Nanobody substitutions against a HicB family antitoxin

The target was a type II toxin-antitoxin system HicB family antitoxin from Erysipelotrichaceae.

Target sequence: MATYPVVVTKEGRMFVVLFPDFNGMSAFGETFEKALDKGADALKATLRLLKRDGEKFPRASDAKRLDLVKILRERSLNPAQETRITAISVDVDS

Starting nanobody sequence: QVQLVESGGGLVQAGGSLRLSCAASGSILGSYDVGWYRQAPGKQRELVAAITILGRTNYADSVKGRFTLSRDNAKNTVYLQMNSLKPEDTAVYYCNVKIVRDYWGQGTQVTVSS

Structure prediction before any mutation:
Amino acid sequence: MATYPVVVTKEGRMFVVLFPDFNGMSAFGETFEKALDKGADALKATLRLLKRDGEKFPRASDAKRLDLVKILRERSLNPAQETRITAISVDVDS
Amino acid sequence: QVQLVESGGGLVQAGGSLRLSCAASGSILGSYDVGWYRQAPGKQRELVAAITILGRTNYADSVKGRFTLSRDNAKNTVYLQMNSLKPEDTAVYYCNVKIVRDYWGQGTQVTVSS
Repeated sequence: MATYPVVVTKEGRMFVVLFPDFNGMSAFGETFEKALDKGADALKATLRLLKRDGEKFPRASDAKRLDLVKILRERSLNPAQETRITAISVDVDS
Repeated sequence: QVQLVESGGGLVQAGGSLRLSCAASGSILGSYDVGWYRQAPGKQRELVAAITILGRTNYADSVKGRFTLSRDNAKNTVYLQMNSLKPEDTAVYYCNVKIVRDYWGQGTQVTVSS
């Protein structure tokens, strides 16, 4: 089980999920829940790739210490009213 | 050990077209910015084009208007359409994804004859 903080914001009609610990790896969906589901899929695929290549998993950032302004600017995004910080956990099985 | 596979290179006459593909196992290309780079003999590797997860593209000035980068997430594939090719486009072309470090394909040779 691996857990990482995510920033969820809205661009237009899409929810965008951003992973600060993965160079801004992103997923998106039509709803908050769909975006999180896509984020979980992306995280799982990424961790499987890192494991296959013998790479260490990134250390998870402390959600309370995230610089939201910097994170969003790096993706050319502005905070929306529905911007949230949450976490995604996945089980990287064989 | 190769995570990304480029294809579509070859020999083409000046003015011709080629379409390069970058494919990956797993569904990772839709979640990362993807770049195409090229390297000619004796030169540094240079960025040619990049596409963000949101579909925004940017291009090196030398290829603007001639190259088009697109993404097909259903196929987990990124394409570089190269039109109006010039001899100076001759290089090995690499796709790149930056996760915790840069991941590169093996490259595909593009040779443009005059």

All structures and effects on binding described here were inferred by computation, not measured.

1. The first variant made I28L and Y103F in the starting binder, the initial parent sequence. Binder Ile28 (CDR1) had packed against target Ala45, while Tyr103 (CDR3) had grazed target Leu50, Asp53 and Glu55. The variant underperformed in silico. No reliable pose emerged, so the contacts offered no explanation.

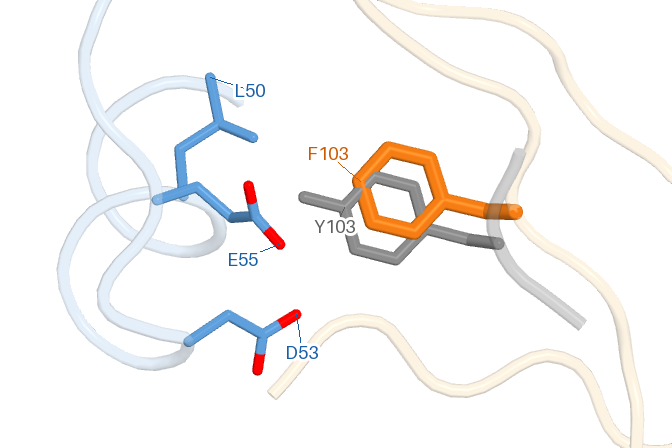
Y103F beside target Leu50, Asp53 and Glu55, with the old side chain gray, the new one orange and target residues blue. Each close-up shows one of several predicted models, with close polar atoms joined by dashes; the text counts only contacts that most of the models share.

2. S31D, L54F and V100A altered all three binding loops. Binder Ser31 had hydrogen-bonded to the backbone of target Ser26, Leu54 had touched target Glu11, and Val100 had rested on target Leu50 and Pro58. Predicted affinity fell. The binder could not be placed with confidence, and no single substitution could be blamed.

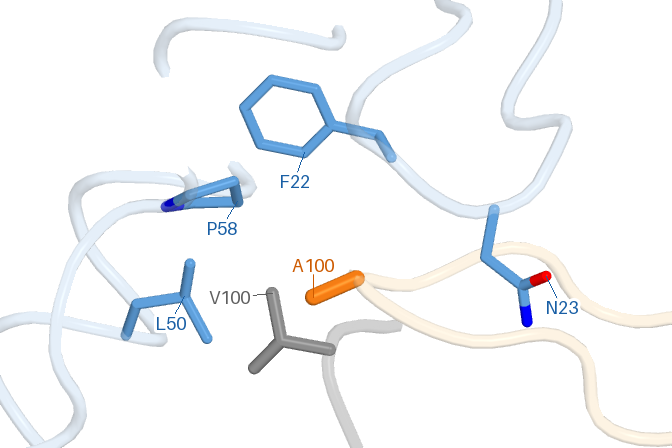
V100A with target Phe22, Asn23, Leu50 and Pro58.

3. I53L changed a CDR2 residue that lay against target Ser26 and Phe28. The substitution was predicted to destabilize the complex. The pose was too uncertain to interpret, although the result suggested that side-chain shape mattered here, since isoleucine and leucine differ only in branching.

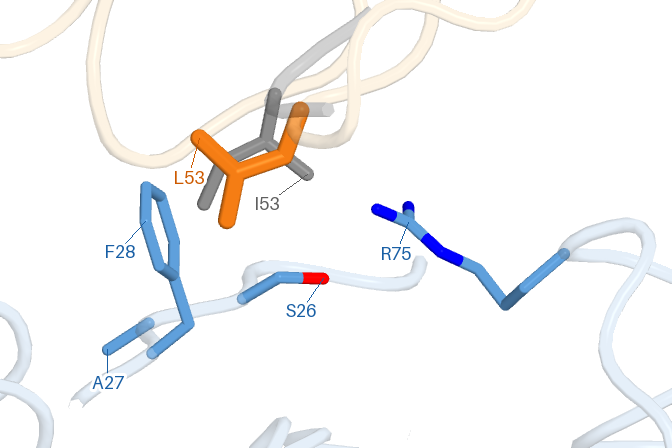
I53L with target Ser26, Phe28 and Arg75.

4. I53V shortened the same side chain, and I99Y replaced a CDR3 residue that had a backbone hydrogen bond with target Asn23. In silico, the pair underperformed. No dependable structure was available to show why, and the starting binder remained the parent sequence.

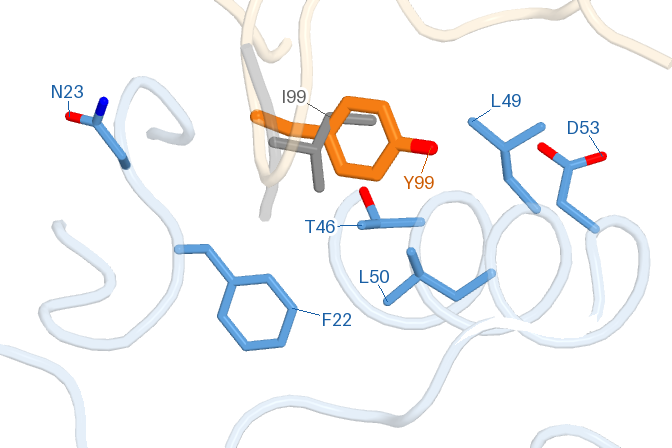
I99Y with target Phe22, Asn23, Thr46, Leu49 and Leu50.

5. G30A and Y32W in CDR1 were combined with T52K in CDR2. Binder Tyr32 had packed against target Met25 and hydrogen-bonded to target Thr46, whereas Gly30 had only brushed target Ser26 and Thr52 had no consistent partner. Predicted affinity rose sharply, and this variant became the parent sequence. Trp32 kept the tyrosine's contacts and also reached target Leu49; Ala30 and Lys52 made no lasting contact. Binder Asp33 gained packing and a backbone hydrogen bond with target Gly24, and Ile53 reached target Val16, although Ser31 and Ile99 each gave up a hydrogen bond. The larger indole plausibly filled the space between the target's loop and helix better, but its contribution was not isolated.

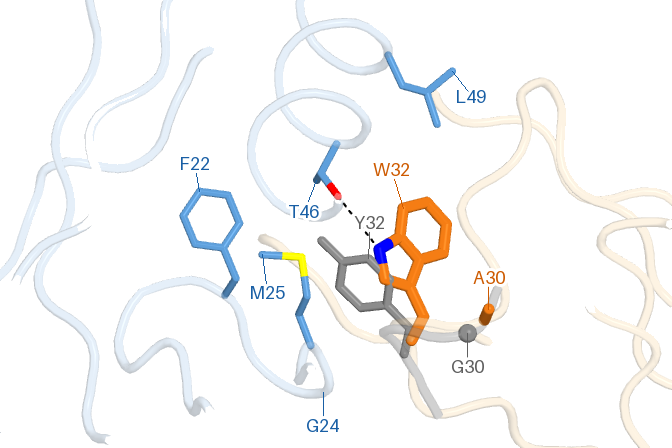
Y32W and G30A with target Phe22, Gly24, Met25, Thr46 and Leu49.

6. I53L was tried again, now with G55N. Binder Ile53 had been touching target Val16, Ser26 and Arg75, while Gly55 had no regular contact. The pair was predicted to stabilize the complex and was carried forward. Leu53 lay against target Arg75 and Leu77, and Asn55 grazed target Phe28. Binder Ile99 lost its packing with target Phe22, and Tyr103 its hydrogen bond to target Glu55. Leucine may have suited the nonpolar surface formed by Leu77 and the stem of Arg75. Because I53L alone had underperformed in variant 3, any benefit probably depended on Asn55 or the substitutions of variant 5.

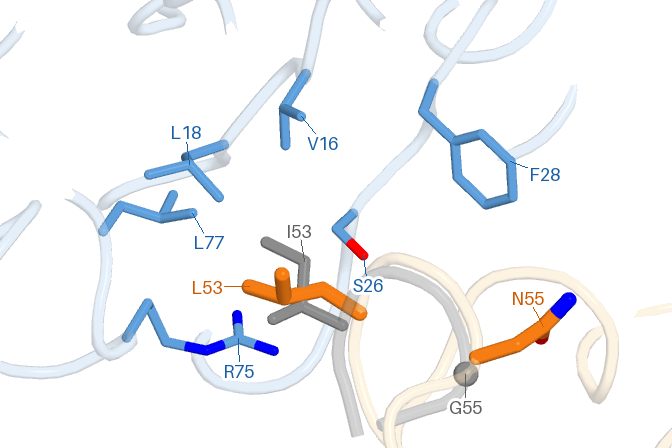
I53L and G55N with target Val16, Ser26, Phe28, Arg75 and Leu77.

7. L53K and N55R placed positive charges where the binder had packed against target Arg75 and Leu77 and skimmed Phe28. Predicted affinity fell steeply. Lys53 still touched Arg75 and hydrogen-bonded to the backbone of target Glu74, while Arg55 rested on Phe28. Binder Leu54 traded target Met14 for Leu77, and Asp33 lost its backbone bond with target Gly24. Added positive charge near Arg75 may have cost more than the new contacts returned.

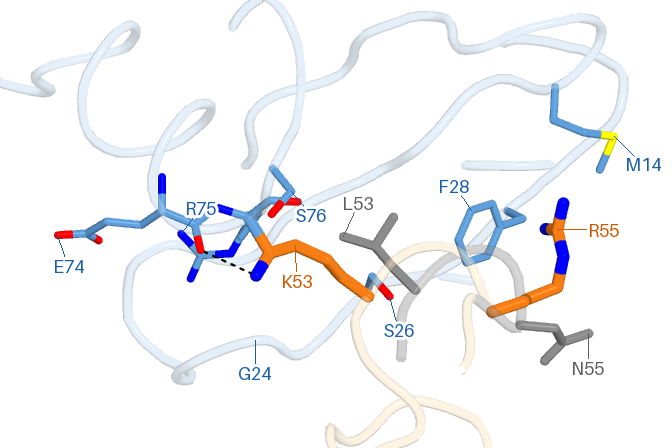
L53K and N55R with target Phe28, Glu74 and Arg75.

8. L53V, L54F and N55M reshaped CDR2. Binder Leu53 had contacted target Arg75 and Leu77, Leu54 had sat among target Glu11, Met14, Val16 and Phe28, and Asn55 had lightly touched that same ring. The variant underperformed the parent sequence in silico. Val53 moved to target Ser26 and Phe28, Phe54 met target Val16 and Leu77, and Met55 found no stable partner. Hydrophobic character alone was apparently insufficient, and the leucines probably fitted this surface better.

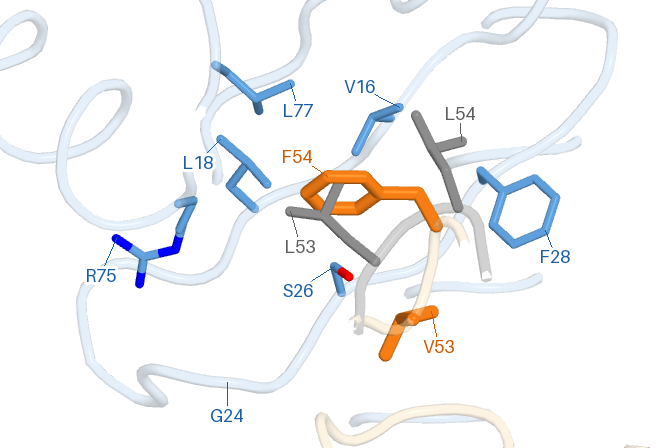
L54F and L53V with target Val16, Ser26, Phe28, Arg75 and Leu77.

9. D33Q was paired with I99L. Binder Asp33 had formed a salt bridge with target Arg75 alongside its packing and backbone bond with target Gly24; Ile99 had only skimmed target Thr46, Leu49 and Leu50. Together they were predicted to destabilize the complex. The pose shifted: Gln33 had no persistent contact, and binder Trp32 lost target Met25 and Thr46. Backbone bonding to target Ser26 was rearranged, and Leu99 made a backbone hydrogen bond with target Asn23. Removing the negative charge may have released an anchor, though I99L could also have contributed.

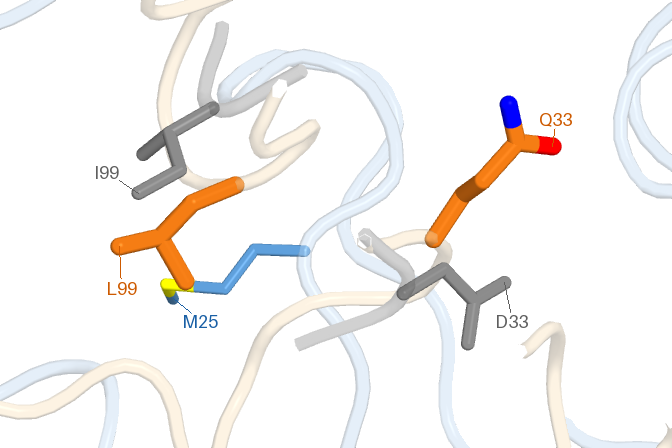
I99L and D33Q with target Met25, the old binder overlaid on the new pose.

10. Y103N replaced a CDR3 tyrosine that by then hydrogen-bonded to target Asp53. Predicted affinity rose, and the substitution joined the parent sequence. Asn103 made no sustained contact, and binder Val100 lost its packing with target Pro58. The contacts did not explain the gain, but the tyrosine's hydrogen bond was evidently dispensable.

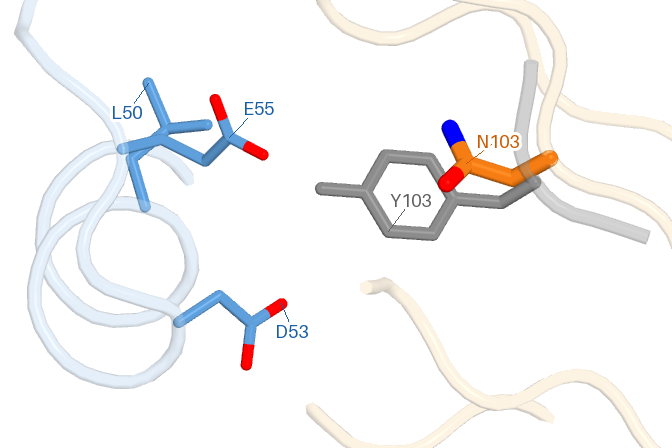
Y103N with target Leu50, Asp53 and Glu55.

11. D33L put a nonpolar side chain in place of the aspartate that engaged target Gly24 and Arg75. This single substitution was predicted to destabilize the complex severely. Leu33 still touched Gly24 but lacked both the salt bridge and the backbone bond. Among other rearrangements, binder Ser25 lost its hydrogen bond to target Arg52, and Trp32 exchanged target Phe22 for Leu49. Taken with variant 9, this suggested that the position needed a carboxylate opposite Arg75.

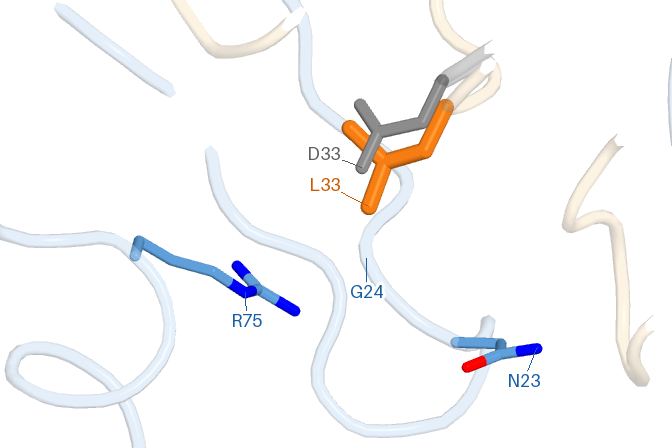
D33L with target Asn23, Gly24 and Arg75.

12. L54P and R101A were made together. Binder Leu54 had covered the target's strand residues Glu11, Met14, Val16 and Phe28, and Arg101 had formed a salt bridge with target Glu55. A large fall in predicted affinity followed. Pro54 retained only Phe28, Ala101 had no steady partner, and binder Ser25 lost its bond to target Arg52. Reduced packing on the strands was a likely cause, although proline's backbone constraint and the missing salt bridge could not be separated from it.

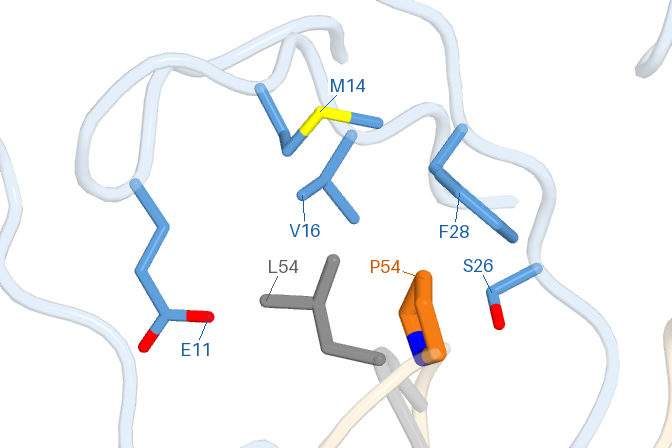
L54P with target Glu11, Met14, Val16 and Phe28.

13. R56W and R101N replaced arginines in CDR2 and CDR3. Binder Arg56 had formed a salt bridge with target Glu11 and a hydrogen bond to the backbone of target Ser76, while Arg101 had paired with target Glu55. Predicted affinity was essentially unchanged, and the parent sequence was kept. Trp56 packed against target Glu11, Ser76 and Leu77; Asn101 made no lasting contact. Either the new packing offset the lost salt bridges, or those bridges had contributed little.

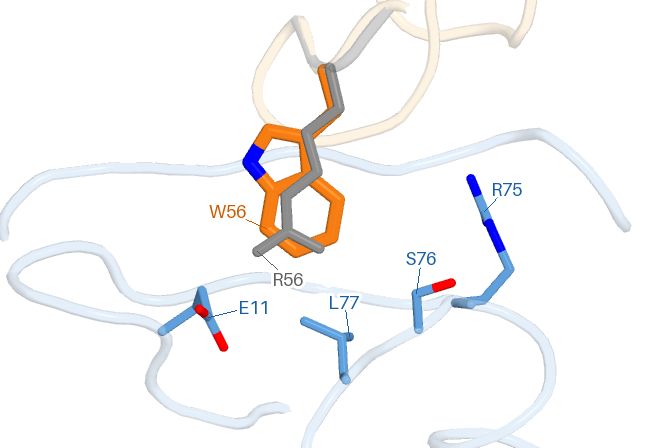
R56W with target Glu11, Ser76 and Leu77.

14. R101W alone changed the arginine paired with target Glu55. In silico, it underperformed the parent sequence. Trp101 merely brushed Glu55, so a charge pair was lost with little packing in return. This suggested that Arg101 did contribute and favored compensation as the reading of variant 13, although tryptophan's bulk may have carried its own cost.

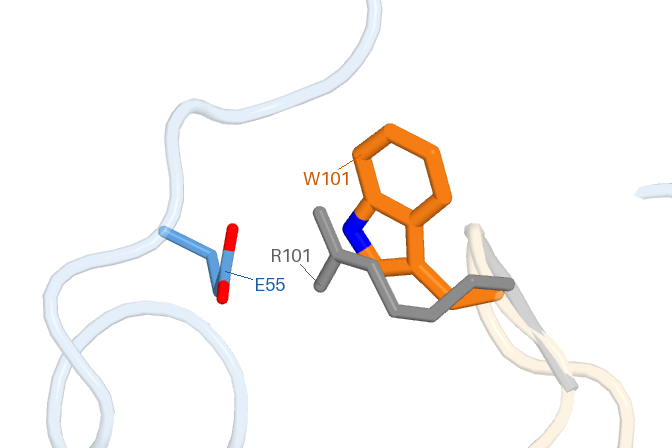
R101W with target Glu55.

15. W32H, L53Q and N55I spanned CDR1 and CDR2. Binder Trp32 had nestled against target Phe22, Gly24, Met25 and Thr46, hydrogen-bonding to the last. Leu53 had touched target Arg75 and Leu77, and Asn55 had grazed target Phe28. The variant underperformed by a wide margin in silico. His32 kept the hydrogen bond but lost Phe22, Gln53 lost Leu77, and Ile55 packed against Phe28. The salt bridge from binder Asp33 to target Arg75 also disappeared. Reduced nonpolar surface at positions 32 and 53 may have been responsible, but the effects were not separated.

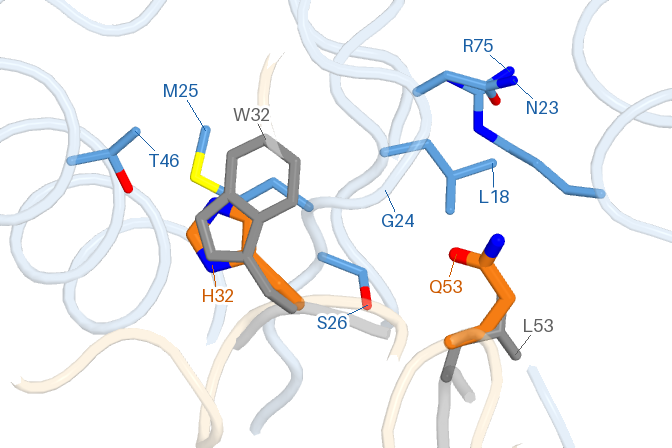
W32H and L53Q with target Gly24, Met25, Thr46 and Arg75.

16. S31M and I99P changed a serine that bonded backbone to backbone with target Ser26 and an isoleucine that lightly touched target Thr46, Leu49 and Leu50. The pair was predicted to destabilize the complex strongly. Met31 kept the backbone bond and reached target Ala42 and Ala45, while Pro99 touched target Asn23. However, binder Ile28 lost Ala45, and Arg101 lost its salt bridge with target Glu55. Methionine may have displaced Ile28, and proline may have distorted CDR3.

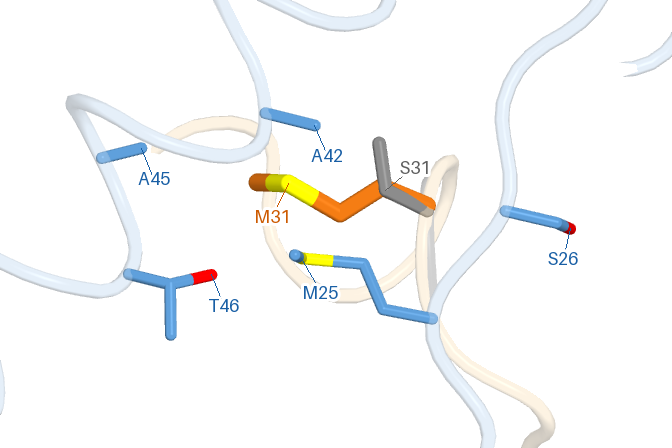
S31M with target Ser26, Ala42 and Ala45.

Variant 10 was the best design overall, carrying G30A, Y32W, T52K, I53L, G55N and Y103N. It far outperformed the starting binder in silico, and its interface was modelled with confidence.

Final sequence: QVQLVESGGGLVQAGGSLRLSCAASGSILASWDVGWYRQAPGKQRELVAAIKLLNRTNYADSVKGRFTLSRDNAKNTVYLQMNSLKPEDTAVYYCNVKIVRDNWGQGTQVTVSS

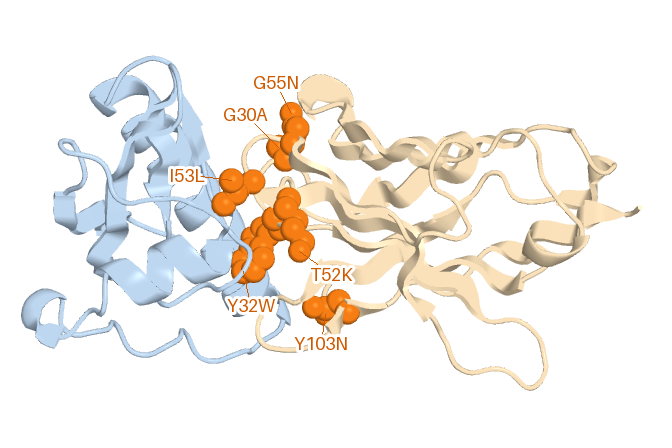
The final complex, with the target pale blue, the binder pale orange and side chains that differ from the start as orange spheres.

The predictions favored a binder whose CDR1 paired with the target's loop backbone, Ser31 with target Ser26 and Asp33 with target Gly24. Aspartate at binder position 33, opposite target Arg75, was the best-supported side-chain preference. A large aromatic hydrogen-bond donor at 32, between target Met25 and Thr46, was also favored, although tested only in combinations. Nearby, binder Ile28 covered Ala45 and Leu49 of the target's helix.

In CDR2, the predictions favored leucine at 54 against the target's Met14, Val16 and Phe28, and, given the accompanying substitutions, leucine at 53 against target Arg75 and Leu77. Binder arginines at 56 and 101 complemented target Glu11 and Glu55, though R56W with R101N was tolerated. At 103, asparagine was preferred to tyrosine despite making no steady contact.

The predictions argued against neutralizing position 33 or placing tryptophan at 101. They also disfavored variants with charged or polar residues at 53, histidine at 32, phenylalanine at 54, or proline at 54 or 99. New contacts often failed to raise predicted affinity when established ones in CDR1 and CDR2 were lost.